The binder covers a patch of short strands and loops on an S24 family peptidase from Negativicutes, where prolines, aliphatic side chains and aromatic rings lie among polar groups. The binder is a helical miniprotein of 92 residues. Every structure and every shift in binding described here comes from computation, not experiment.

The target: MKRMDELMGRQMKPEPKNGFAVPVLGRISADIPIDAIQEVEGWEELPKAMADKGEFFALKVKGDSMSPTIIDGSVVIVRKQNSVENKEIAVVQINSDEEATIKRIQKQEHGLTLIGDNALVYPPHYYSEEQVRSLPVRILGKVVEARKML

The starting binder: QIDFKSAEESFKVLLKLAREIGLDKKAAKAEKLYKSFSKEDRKLILVYMFGSPAEKEKVIERISENNPPFSELVELFKEILKALQKDFLKNQ

The binder meets this surface mainly with helices 1 and 5, helped by one residue of helix 3. Each mutant is built on, and compared with, the best design so far, called the incumbent.

Q: What happens when the binder takes V13→N and L14→K in helix 1, with F50→W in helix 3?

A: The mutant ranks far worse, and the starting design stays. In that design, V13 rests against the target's T113 and Y126, L14 against P124, and F50 against P123. The mutant has no reliable pose, so its contacts are unknown. Polar groups may suit these greasy spots poorly, or tryptophan may be too large, but no single edit can be blamed.

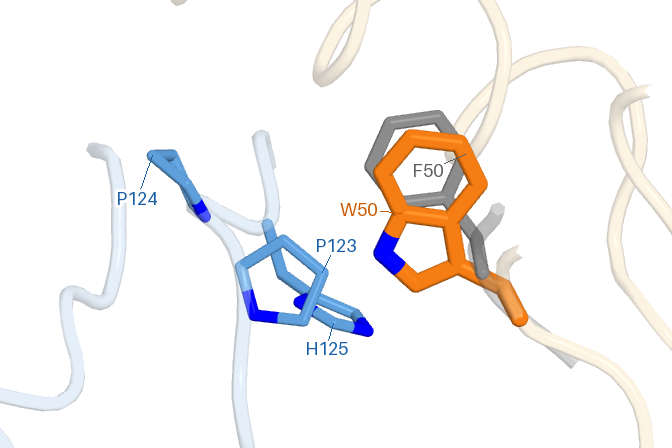
F50→W near the target's P123, P124 and H125, with the mutant overlaid on the earlier pose, the old side chain gray, the new one orange and target residues blue. In every panel, a dashed line is a polar contact in that particular model; the description keeps to bonds found in a majority of the models.

Q: How does L17→F, in helix 1, fare?

A: It brings a predicted gain and becomes the incumbent. Leucine touches the target's P124, while phenylalanine also reaches T113. The broader ring plausibly covers more nonpolar surface. Elsewhere, the binder's Q85 gains a hydrogen bond to the backbone of target A119, which may contribute.

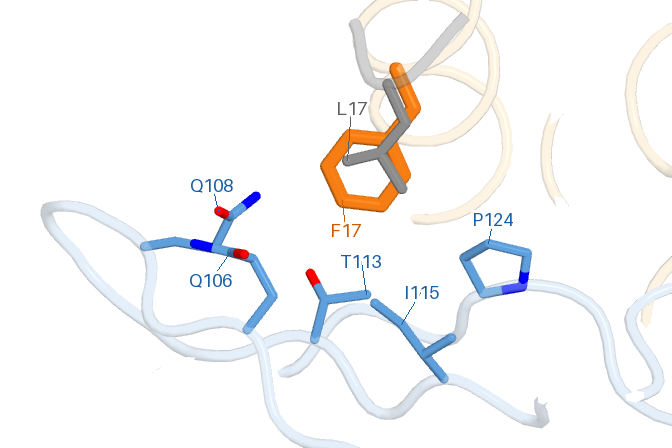
L17→F with the target's Q106, Q108, T113, I115 and P124.

Q: What about L81→H, in helix 5?

A: The predicted loss is large, and L81 stays. Leucine nestles against the target's A119, L120 and P123, all nonpolar. With histidine, no dependable pose emerges. Its polar ring probably gives up water here without finding a partner in return.

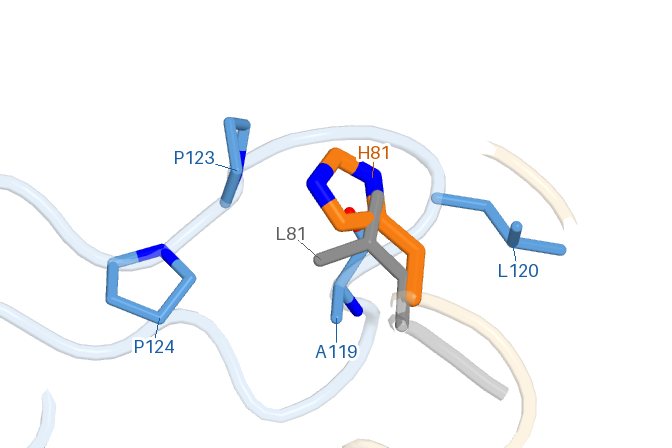
L81→H with the target's A119, L120, P123 and P124.

Q: Suppose helix 1 takes S6→Q?

A: This mutant ranks better, and Q6 is carried forward. Serine forms a hydrogen bond with the target's Q131. Glutamine lies against Q131 and bonds instead to the backbone of target Y126. Its extra length seems to let it pack and reach a firmly placed partner at once.

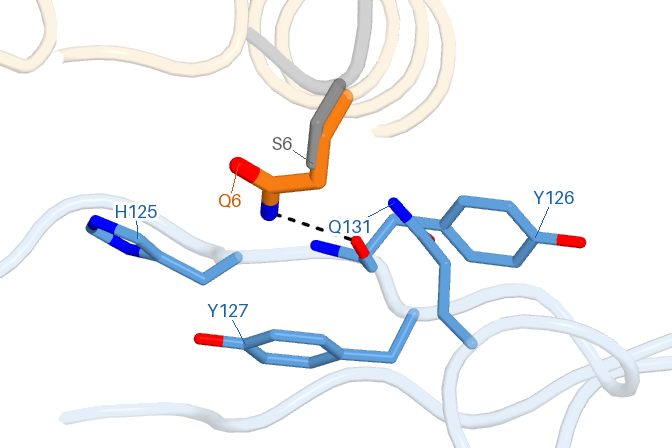
S6→Q with the target's H125, Y126, Y127 and Q131.

Q: What does Q92→T do in the binder's terminal loop?

A: The ranking is essentially unchanged, so Q92 remains. In the incumbent, glutamine hydrogen-bonds to the target's R104, whereas the shorter threonine only grazes R104 and T69. A bond made by a chain end, likely mobile and wet, appears to be worth little.

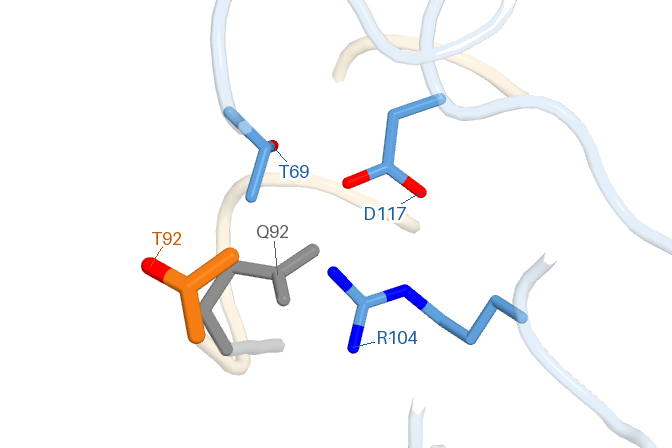
Q92→T with the target's T69, R104 and D117.

Q: And S10→E, in helix 1?

A: It ranks far worse and is dropped. Serine makes a hydrogen bond to the backbone of the target's Y126, and the glutamate mutant cannot be placed with confidence. Glutamate is longer, charged and normally unable to donate a hydrogen bond, so it may be a poor fit so close to the target's main chain.

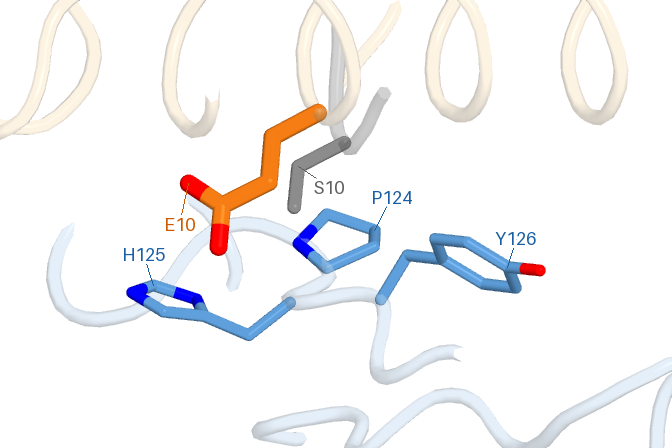
S10→E with the target's P124, H125 and Y126.

Q: Where does L14→F, also in helix 1, leave the design?

A: It ranks about level, and the incumbent holds. By now L14 only brushes the target's P124, and phenylalanine keeps no lasting contact, although the binder's F88 picks up P124. Extra bulk at position 14 apparently finds nothing useful to cover.

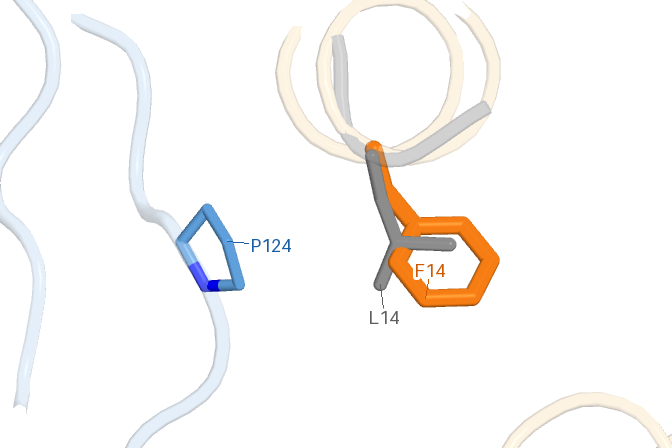
L14→F with the target's P124.

Q: What follows from Q85→V, N91→D and Q92→E, toward the binder's C terminus?

A: The result is a predicted loss, and none is kept. Q85 lies against the target's N118 and bonds to the A119 backbone; valine touches D117 and A119, but its side chain cannot make that bond. D91 loses asparagine's faint touch on target K87, and E92 loses the bond to target R104. Packing also shifts: the binder's F17 trades I115 and P124 for Q108, its K82 leaves L120, and its L81 gains P124. The missing backbone bond is one plausible cause among several.

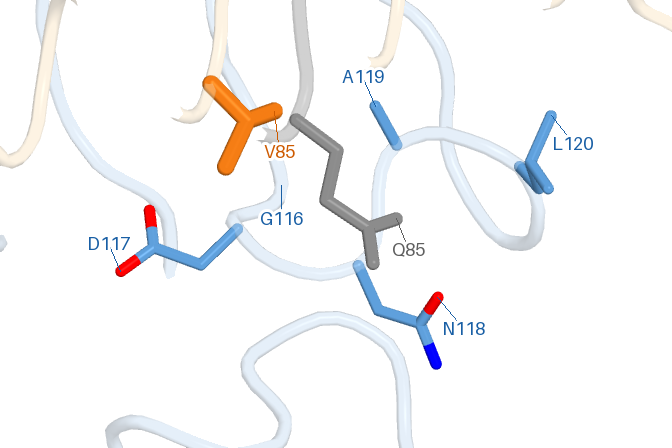
Q85→V with the target's G116, D117, N118, A119 and L120.

Q: What does Q6→A do in helix 1?

A: It causes a large predicted loss, so Q6 stays. Alanine cannot replace the hydrogen bond to the target's Y126 backbone and scarcely reaches Q131. Farther off, the binder's F17 lets go of target I115, and its Q85 of target N118. This suggests that a polar anchor at position 6 helps seat the whole binder.

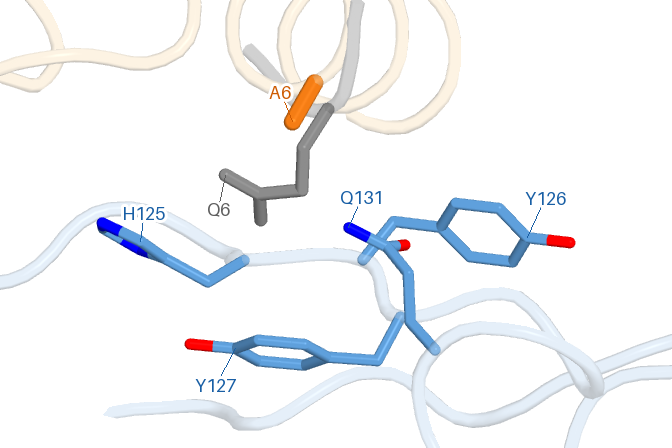
Q6→A with the target's H125, Y126, Y127 and Q131.

Q: How do L14→A in helix 1 and K82→M and F88→I in helix 5 fare together?

A: The mutant ranks better, and all three edits enter the incumbent. A14 settles against the target's P124, which leucine only skimmed. M82 lies on target L120 as lysine did, but without a charge. I88 keeps phenylalanine's contact with target I115 and adds R104 and D117, while the binder's L89 loses D117. Smaller side chains at 14 and 88 may allow a closer approach, though the credit cannot be divided.

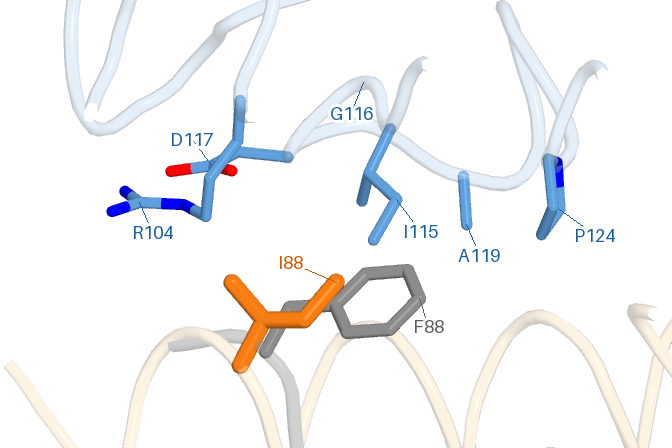
F88→I with the target's R104, I115, G116, D117, A119 and P124.

Q: What comes of F50→L, in helix 3?

A: There is no clear predicted change, and F50 is retained. Phenylalanine leans on the target's P123 and H125. Leucine still covers P123, and its backbone forms a hydrogen bond to H125. An aromatic ring therefore seems optional here.

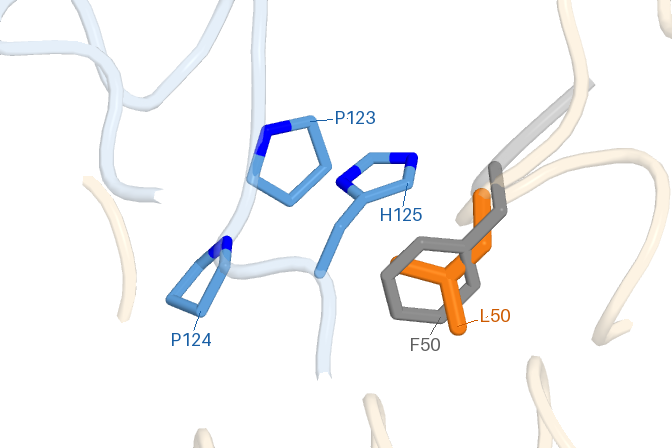
F50→L with the target's P123, P124 and H125.

Q: Suppose Q6→M in helix 1 is combined with Q85→L and I88→F in helix 5?

A: The combination ranks far worse and is set aside. M6 touches the target's Y127 but gives up Q131 and the bond to the Y126 backbone. L85 keeps target D117 but loses N118 and the bond to the A119 backbone. F88 retains target I115 without R104 or D117. The edits are not separated, but the result fits the idea that greasy side chains cannot replace these glutamines' hydrogen bonds.

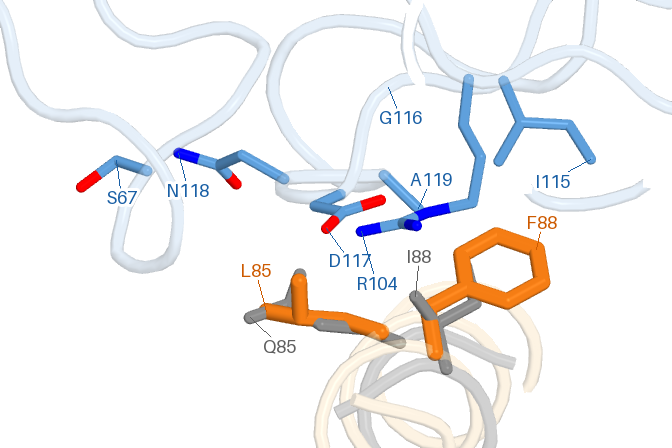
Q85→L and I88→F with the target's R104, I115, D117, N118 and A119.

Q: What about F77→W, in helix 5?

A: The ranking hardly moves, so F77 stays. Both rings rest on the target's P123. Aromatic faces pair well with proline, and the larger ring finds no further partner.

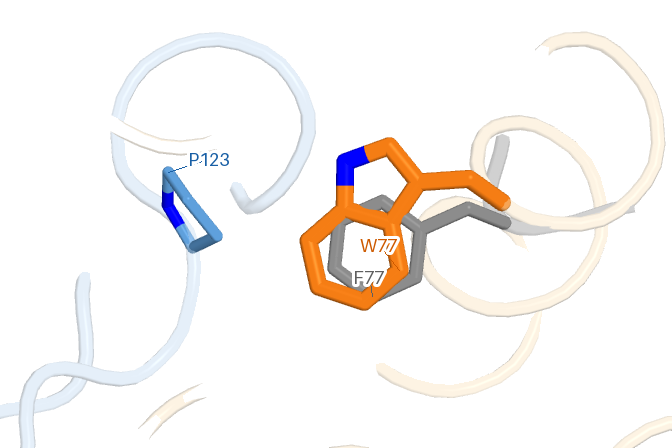
F77→W with the target's P123.

Q: How do K25→D in helix 2, K56→A in helix 4 and M82→L in helix 5 compare with the incumbent?

A: They rank about the same and are not adopted. Binder positions 25 and 56 have no stable contact with the target before or after. Leucine at 82 covers target L120 just as methionine does, so either nonpolar chain seems to serve.

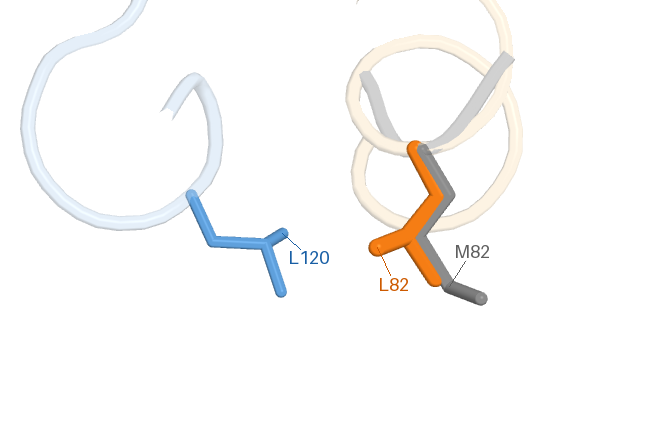
M82→L with the target's L120.

Q: What does E9→L do in helix 1?

A: It yields neither a predicted gain nor a loss, and E9 remains. Both side chains lie against the target's Y126. The contact probably relies on their carbon atoms, with the charge mattering little.

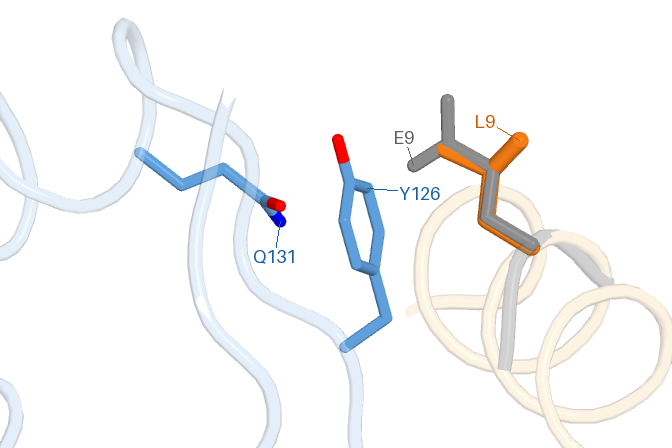
E9→L with the target's Y126 and Q131.

The best design overall carries S6→Q, L14→A, L17→F, K82→M and F88→I. It ranks far better than the start, and its interface is predicted with confidence.

Its sequence: QIDFKQAEESFKVALKFAREIGLDKKAAKAEKLYKSFSKEDRKLILVYMFGSPAEKEKVIERISENNPPFSELVELFKEILMALQKDILKNQ

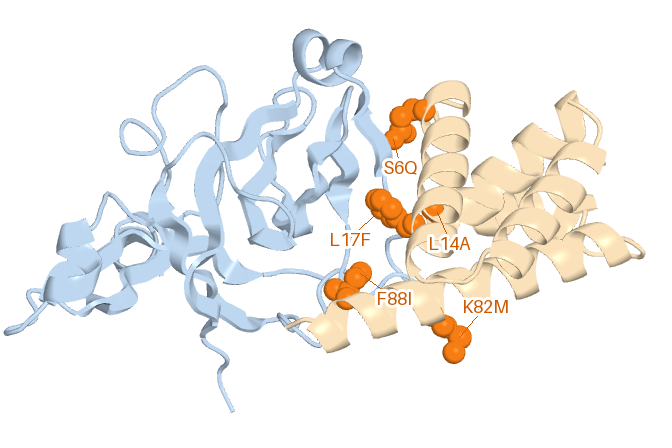
The final complex, with the target pale blue, the binder pale orange and the side chains that differ from the start as orange spheres.

What, then, does this target want? The predictions favor a nonpolar center held between hydrogen bonds to the target's backbone. In the center, the binder's L81 covers target A119, L120 and P123, and its F17 spans Q106, T113, I115 and P124. On one side, binder Q6 and S10 bond to the backbone of Y126, with position 6 best long and polar, and serine preferred to glutamate at 10. On the other, binder Q85 bonds to the backbone of A119, though its value is seen only in combined edits.

Binder A14, M82 and I88 are favored as a set. Positions 50, 77 and 82 accept the similar nonpolar residues tried, position 9 takes leucine, and position 92 takes threonine, all without predicted benefit. The predictions argue against a polar ring at 81, glutamate at 10 and alanine at 6, and more tentatively against polar residues at 13 and 14 or purely greasy ones at 6 and 85.